The target is bacterial hydroxyproline-2-epimerase.

Target sequence: MKDPDKCIGGFPKFSIQGRKFINTMKTVQVIDSHTEGEPTRVVVVGGPELGEGSISEKCDRFVTEFDHFRSAVINEPRGSEILVGALLMEPKSKECLCGVIFFNNVGVLGMCGHGTIGLMITLVHLGRIQPGRHMVETPAGIVEAELHTDHSVTVWNVPSFREIKTSP

Starting minibinder sequence: MSVEIWYALILLDEEGNLIFFIRFKDPEEGEKIFAYAYNLDDDDDDDKDKVEAEFDEDGNLVIDIDEL

A model of the two together, with the target as the first chain:
């Protein structure tokens, strides 16, 4: 258990000082996890304001208006080709734990299994979720994940894309 | 499953350009906490890319970027 007097929402409370720090700097808080060598970077605080709308519409704005944010967070030297970023947001569906846009050094991703695993691990580390089944909104649909009591994670794909064109 | 957690602070200017990338390990591991800067200063060979971070009396992890 983290010392609650030293953390806010699981992220350490911090103070940045020095003559190089200027008042107009913006701070982005991220958590990196490595699960079996698979790196995930979750943006916890300071992500861009993507406006209102569906997660698809927010994803479009992220791509068109905030590609510089994606690049700053993910690209070398700060990241690598295998690093998956995750930008958290409020879900539209009340059943979902959160909304997420996954991204890498090339662009955005619709769904990402190991990204979802890294997200679950990050959120349990932060004390924001408990073991159980959780649903996460993505631009490509809802991903279901189970966080087990040993903190292993099972991820199921949403099969809706395989069966969407069904005629009555 | 092997899990490793790092915290990072990304400091951007108003245009969204990277100014500092500061990474540190979870203090719950019973370790000294070090902040690391990556590729933020090209005036030397990066032997200043590590500083010990300390908690102040209010519980804040103090990171002095003049030391990086």
């Amino acid at each position: 258990m983290k010392d609650p007097d030293k953390c806010i929402g699981g992220f350490p409370k911090f103070s940045i000082q020095g003559r190089k720090f200027i008042n107009t700097m913006k701070t982005v808080q991220v958590i990196d996890s490595h699960t079996e060598g698979e790196p995930t970077r979750v943006v916890v605080v300071g992500g861009p304001e993507l406006g209102e709308g569906s997660i698809s519409e927010k994803c479009d704005r992220f791509v068109t208006e905030f590609d510089h944010f994606r690049s700053a967070v993910i690209n070398e030297p700060r990241g690598s080709e295998i690093l998956v970023g995750a930008l958290l947001m409020e879900p539209k569906s009340k059943e979902c734990l959160c909304g997420v846009i996954f991204f890498n050094n090339v662009g955005v991703l619709g769904m990402c299994g190991h990204g979802t695993i890294g997200l679950m691990i990050t959120l349990v580390h932060l004390g924001r979720i408990q073991p159980g089944r959780h649903m996460v909104e993505t631009p490509a649909g809802i991903v279901e994940a189970e966080l087990h009591t040993d903190h292993s994670v099972t991820v199921w794909n949403v099969p809706s894309f395989r069966e969407i064109k069904t005629s009555p | 499953m092997s899990v490793e957690i790092w915290y990072a602070l990304i400091l951007l200017d108003e245009e969204g350009n990277l100014i500092f990338f500061i990474r540190f390990k979870d203090p719950e591991e019973g370790e000294k906490i070090f902040a690391y800067a990556y590729n933020l200063d090209d005036d030397d060979d990066d032997d200043k890319d590590k500083v010990e971070a300390e908690f102040d009396e209010d519980g804040n992890l103090v990171i002095d970027i003049d030391e990086l």

All structures and binding effects described here came from computation, and none was measured.

## Variant 1: Y7S and I63H

Combining Y7S in the binder's first strand with I63H in its sixth gave a variant predicted to bind far worse than the starting design, which remained the incumbent. Y7 had lain against target K2, F11, P12 and I31 and hydrogen-bonded to K2 and H125, while I63 had paired its backbone with target S15 and Q17. Serine is too small to replace an aromatic ring, but the variant could not be placed reliably on the target, and neither mutation could be singled out.

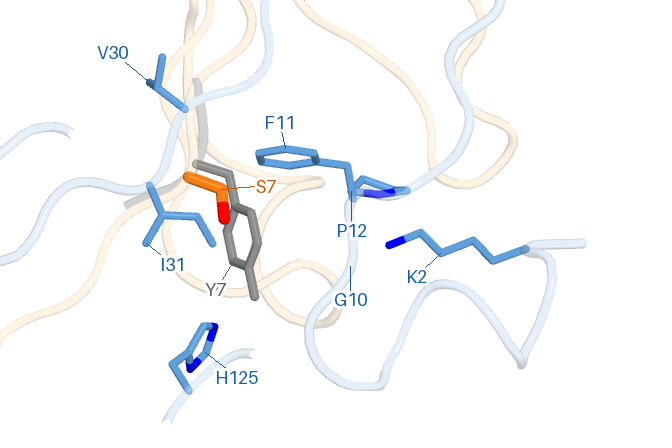
Y7S near target F11, P12, I31 and H125, with the old side chain gray, the new one orange and target residues blue. Dashes in these pictures mark polar contacts in a single prediction; the description keeps to bonds found in a majority of the models.

## Variant 2: G59E

G59E, in the sixth strand, left predicted binding about the same and was not kept. Glycine had only grazed target K6 and K13, whereas glutamate rested against target D5 and K6. With one acidic and one basic neighbor, the new charge may have gained little overall.

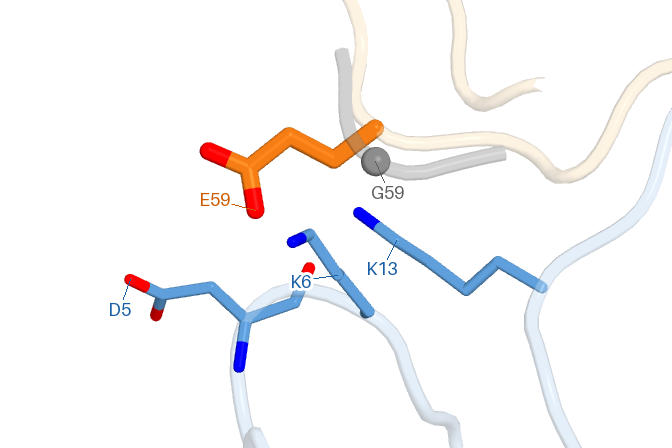
G59E beside target D5, K6 and K13.

## Variant 3: D41Y

With the loop mutation D41Y, the binder was predicted to bind far worse. Aspartate had made no lasting contact, but tyrosine reached target M25. The binder shifted, and its L11 lost target F21 and T27. The new hydrophobic contact may have come at the expense of a better overall fit.

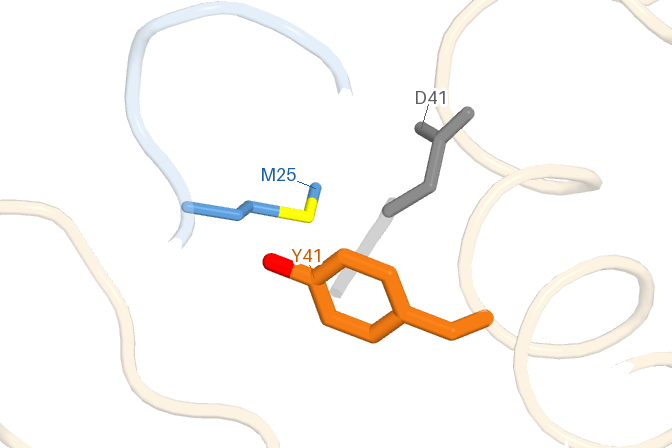
D41Y near target M25, with the old binder laid onto the new pose.

## Variant 4: E28A

E28A, also in a loop, made no appreciable difference to predicted binding, so the incumbent stayed. Glutamate had only brushed target M1, and alanine had no consistent partner, suggesting that this side chain contributed little.

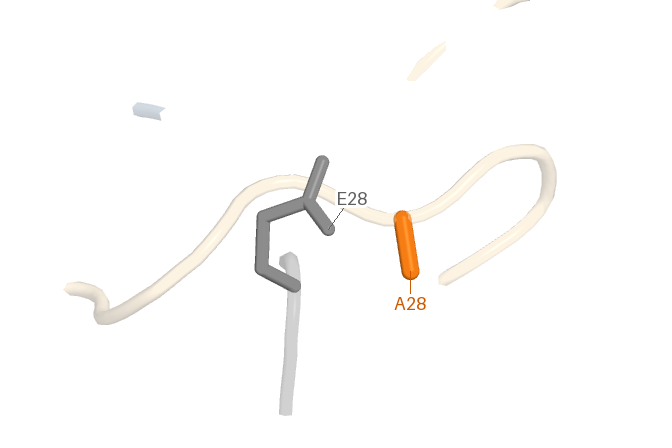
E28A, with the old binder laid onto the new pose and no target residue close enough to draw.

## Variant 5: M1P

The variant carrying M1P at the binder's N-terminus was predicted to bind better and became the incumbent. Methionine had leaned on target T35 and E36, while proline only skimmed target D150, H151 and S152. Elsewhere, binder V3 gained target I121, and binder D58 formed a backbone hydrogen bond to target K13. The benefit may have come from this resettling, since proline itself touched so little.

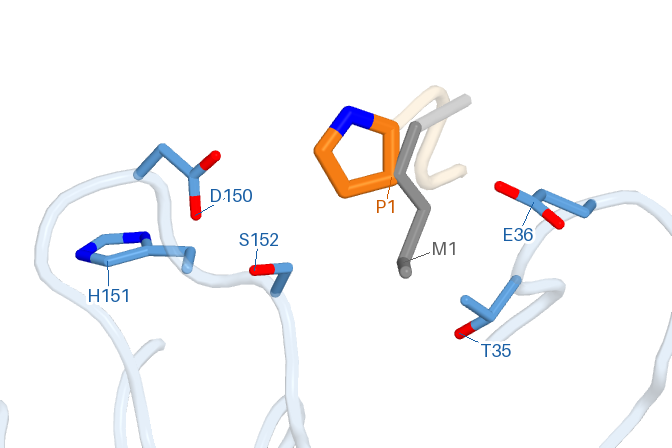
M1P with target T35, E36, D150, H151 and S152.

## Variant 6: L9F

L9F, in the first strand, was predicted to bind worse and was discarded. Phenylalanine met the same target residues as leucine, namely F11, F14, T27 and Q29, but the hydrogen bond from binder D58 to target K13 disappeared. This largely hydrophobic patch may have been adequately filled already, leaving a rigid ring little room.

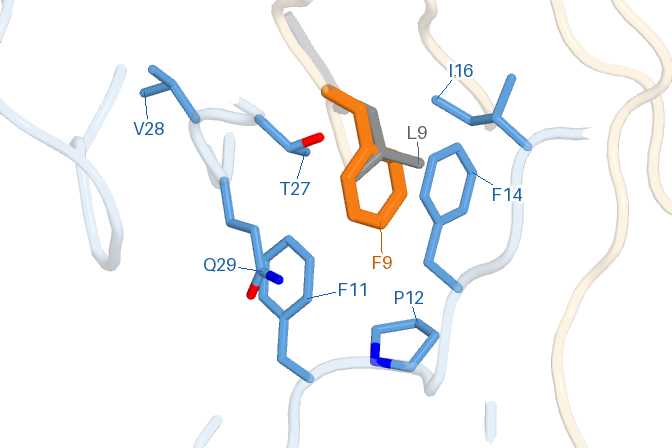
L9F among target F11, F14, T27 and Q29.

## Variant 7: F24H

Introducing F24H into the second strand produced a binder predicted to bind far worse. Phenylalanine had rested on target P12, whereas histidine contacted target F14. Binder L9 also lost target F11, and binder F55 lost target K6. A smaller, more polar ring probably suited these nonpolar surroundings poorly, so F24 stayed.

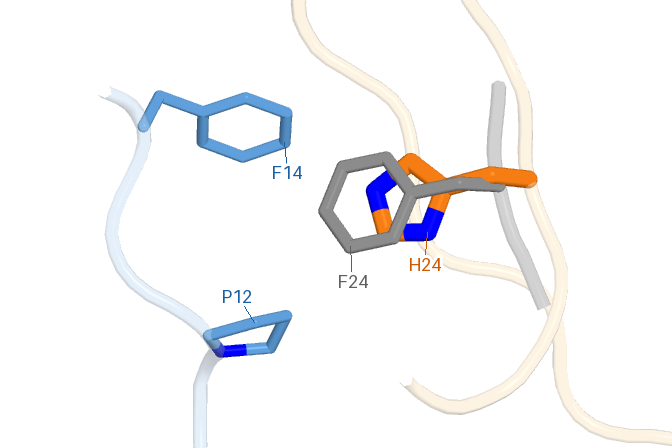
F24H beside target P12 and F14.

## Variant 8: E14D and D64G

E14D, in a loop, came with D64G in the sixth strand, and the pair was predicted to bind worse. The shorter aspartate lost glutamate's hydrogen bond to target T24, and glycine gave up faint contacts with target Q17 and G18. Binder D66 also lost its packing against target R19. Glycine can loosen a strand, but the cost could not be assigned to either mutation, and both were dropped.

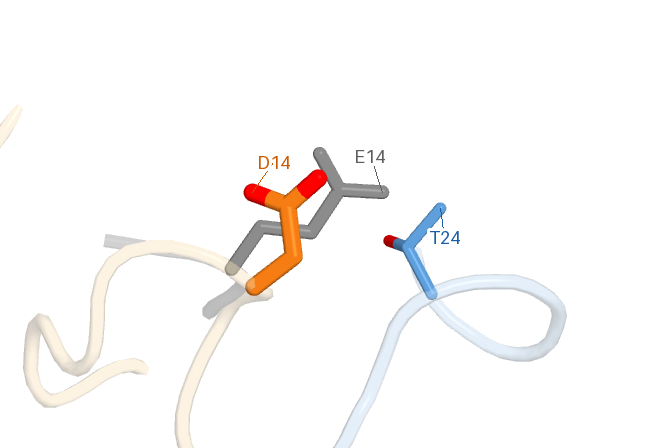
E14D beside target T24.

## Variant 9: Y7F

Y7F was predicted to bind about as well as the incumbent, which was retained. Removing the hydroxyl from this first-strand residue ended its hydrogen bond and contact with target H125, but the ring still covered target F11, P12 and I31. The hydroxyl therefore appeared dispensable.

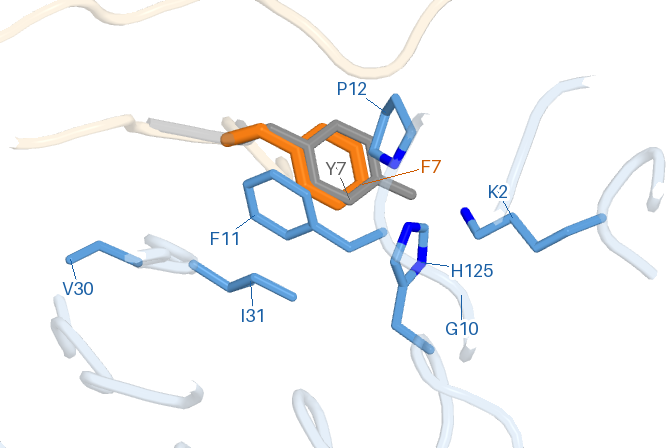
Y7F with target F11, P12, I31 and H125.

## Variant 10: L18P

With L18P, in the loop before the second strand, the design was predicted to bind better and became the incumbent. Proline kept leucine's contact with target A72 and added target R78. Binder V3, L9 and L11 also gained target T35, I16 and M25, respectively. Because proline restricts the backbone, it may have held the loop in a shape that seated the strands better.

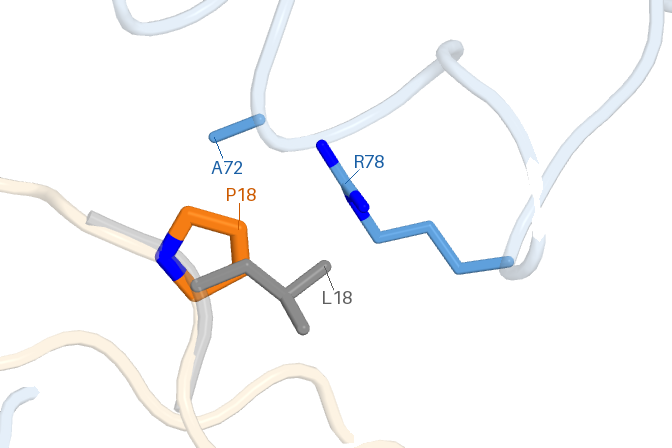
L18P beside target A72 and R78.

## Variant 11: D45P and L68V

D45P in a loop and L68V at the C-terminus were together predicted to bind better, and both were carried forward. Aspartate had lacked a stable partner, and proline only lightly met target P77. Valine preserved leucine's backbone hydrogen bond to target K20, while binder D64 regained target Q17. These small changes did not clearly explain the gain or show which mutation supplied it.

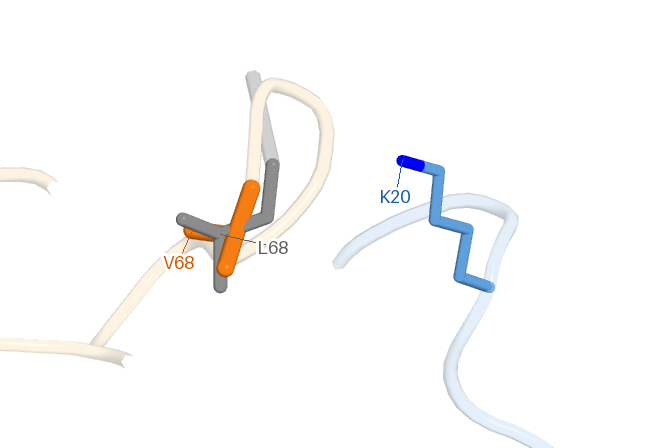
L68V beside target K20.

## Variant 12: I63L

Predicted binding was essentially unchanged by I63L, and isoleucine stayed. Leucine maintained the sixth strand's backbone hydrogen bonds to target S15 and Q17, although neighboring binder I65 lost target F21. A similarly sized aliphatic side chain seemed sufficient to support the pairing.

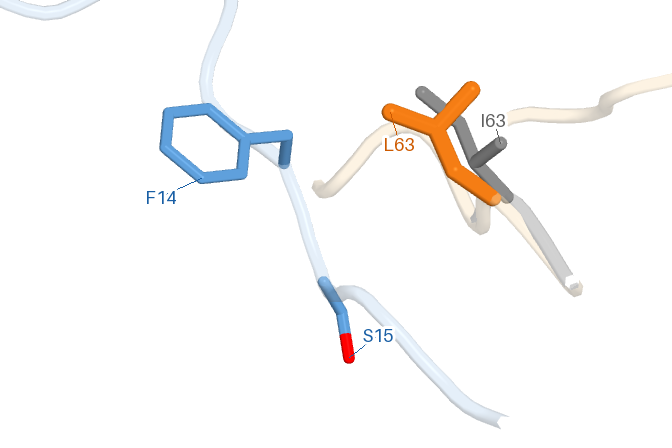
I63L near target F14 and S15.

## Variant 13: L12M

L12M, in the first strand, was predicted to bind neither better nor worse and was not adopted. Methionine kept the backbone pairing with target K26 and the contact with target V28, and it also reached target F69 and A72. Binder L11, however, traded target F21 and T27 for I22, so gains and losses may have balanced.

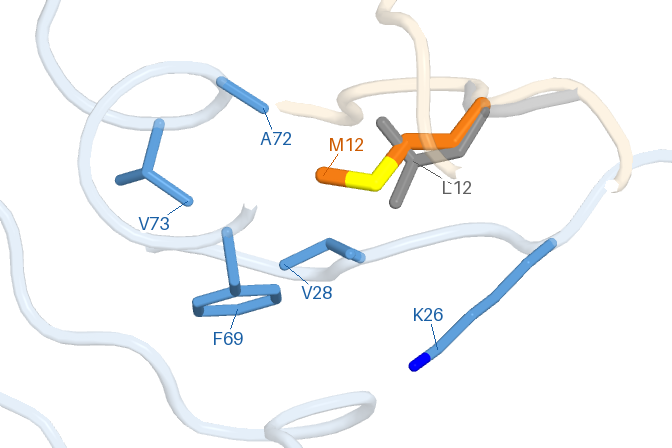
L12M with target K26, V28, F69 and A72.

## Variant 14: F55S

The fifth-strand mutation F55S gave a variant predicted to bind worse. Phenylalanine had lain against target M1 and K6, whose side chains both offer nonpolar surface, and serine held neither. Binder Y7 also lost its hydrogen bond to the backbone of target M1. The ring, which was retained, probably helped secure the target's N-terminal segment.

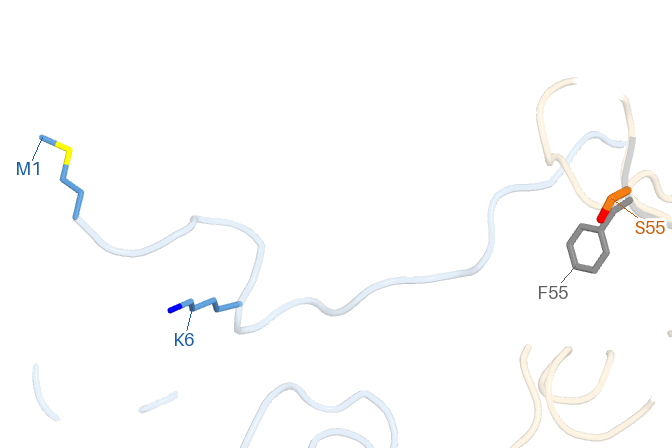
F55S beside target M1 and K6.

## Variant 15: V68N

After V68N at the C-terminus, the binder was predicted to bind far worse, so valine remained. Both leucine and valine had supported a backbone hydrogen bond to target K20, but asparagine made no persistent contact. Binder F24 and F55 also lost target P12 and K6, respectively. A nonpolar side chain may have helped position the tail, though the reason for the wider disruption was unclear.

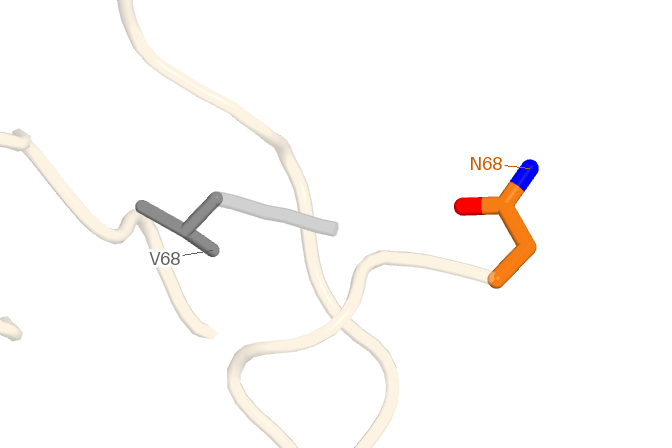
V68N, with the old binder laid onto the new pose and no target residue close enough to draw.

## Variant 16: E14V

E14V was predicted to bind much like the incumbent and was not kept. Valine could not reproduce this loop glutamate's side-chain hydrogen bond and only grazed target T24. The bond thus seemed to be worth little, making its loss an unlikely sole explanation for variant 8.

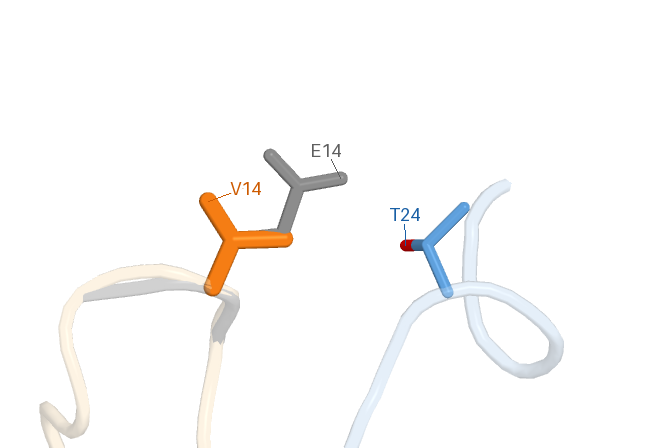
E14V beside target T24.

## Variant 17: L9F and I63R

L9F returned alongside I63R, and this variant was predicted to bind far worse. Phenylalanine lost leucine's contact with target I16, and arginine lost the backbone pairing with target S15 and Q17. L9F alone had been unfavorable in an earlier incumbent. The larger drop here suggested an added cost from a long, charged residue in the sixth strand, although I63R was never tested alone.

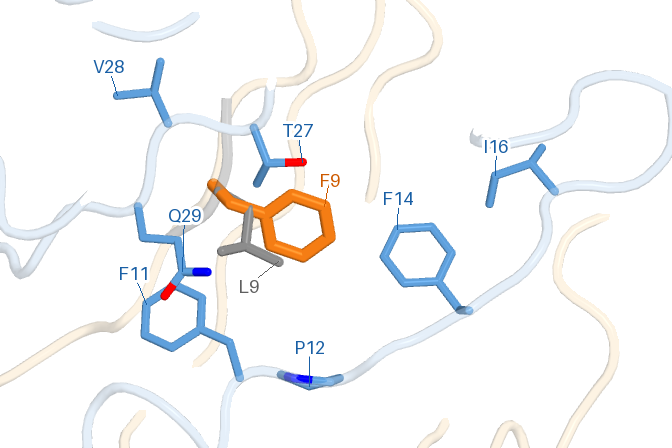
L9F among target F11, F14, I16, T27 and Q29.

## Variant 18: S2D and E14G

Two loop mutations, S2D and E14G, together left predicted binding roughly level, and the incumbent stood. Aspartate gave up serine's marginal contacts with target H34, T35 and E36. Glycine lost the hydrogen bond to target T24, again with no evident penalty, while binder D26 gained a salt bridge to target K2.

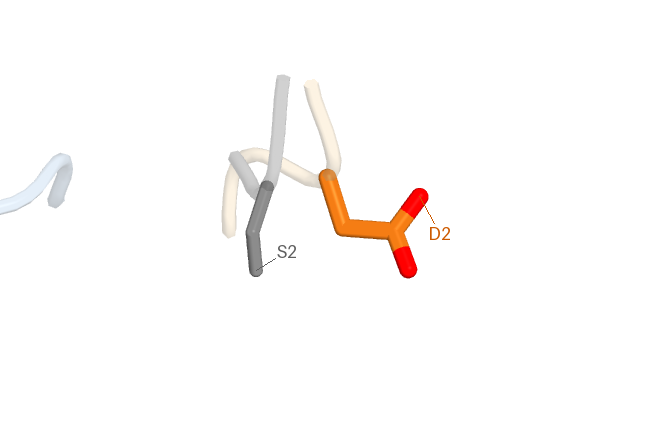
S2D, with no target residue close enough to draw.

## Variant 19: L12P and E14N

The variant with L12P in the first strand and E14N in the following loop was predicted to bind far worse, and no dependable binding arrangement emerged. L12 had paired its backbone with target K26 and touched target V28, while E14 had hydrogen-bonded to target T24. Proline lacks the amide hydrogen used in strand pairing. Since position 14 had tolerated valine and glycine, L12P was the likelier cause, though it was not isolated.

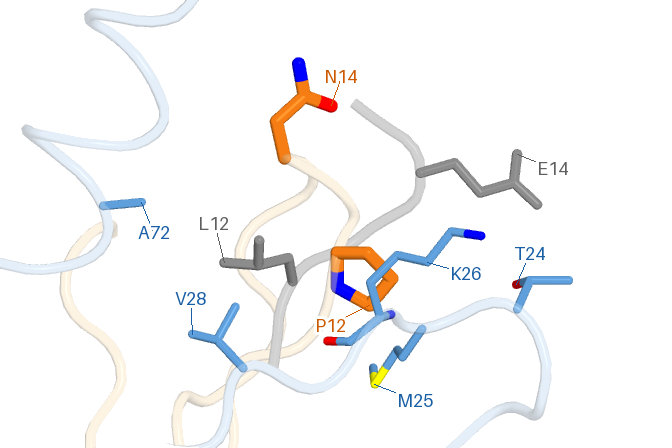
L12P and E14N near target T24, K26 and V28, with the variant laid onto the earlier design's pose.

## The final design

The best design was variant 11, carrying M1P, L18P, D45P and L68V. It was predicted to bind far better than the starting design, and its interface was modelled with confidence.

Final sequence: PSVEIWYALILLDEEGNPIFFIRFKDPEEGEKIFAYAYNLDDDDPDDKDKVEAEFDEDGNLVIDIDEV

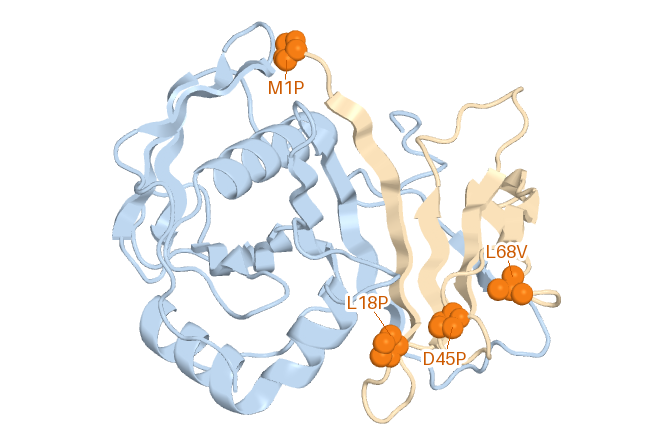
The whole final complex, with the target pale blue, the binder pale orange and side chains that differ from the start as orange spheres.

## What the predictions favored

The modelled interface rested on backbone pairing along two binder strands. Binder E4, W6, A8, I10 and L12 paired with target H34, D32, V30, V28 and K26, while binder L61, I63 and I65 paired with the target stretch from K13 to Q17.

Around that framework, the predictions favored nonpolar side chains of suitable size. In the binder, these were tyrosine or phenylalanine at 7, leucine over phenylalanine at 9, leucine or methionine at 12, and isoleucine or leucine at 63. Phenylalanine was preferred at 24, against target P12, and at 55, against target M1 and K6. Valine was favored over asparagine at 68. Proline helped at the terminal position 1 and the loop position 18, and at 45 it was part of a favorable pair. Positions 2, 14, 28 and 59 tolerated substitutions without predicted gain.

The predictions argued against polar replacements at 24, 55 and 68 and against added aromatic bulk at 9 or 41. Less directly, since these mutations came in pairs, they discouraged serine at 7, histidine or arginine at 63, and proline within the paired strand at 12.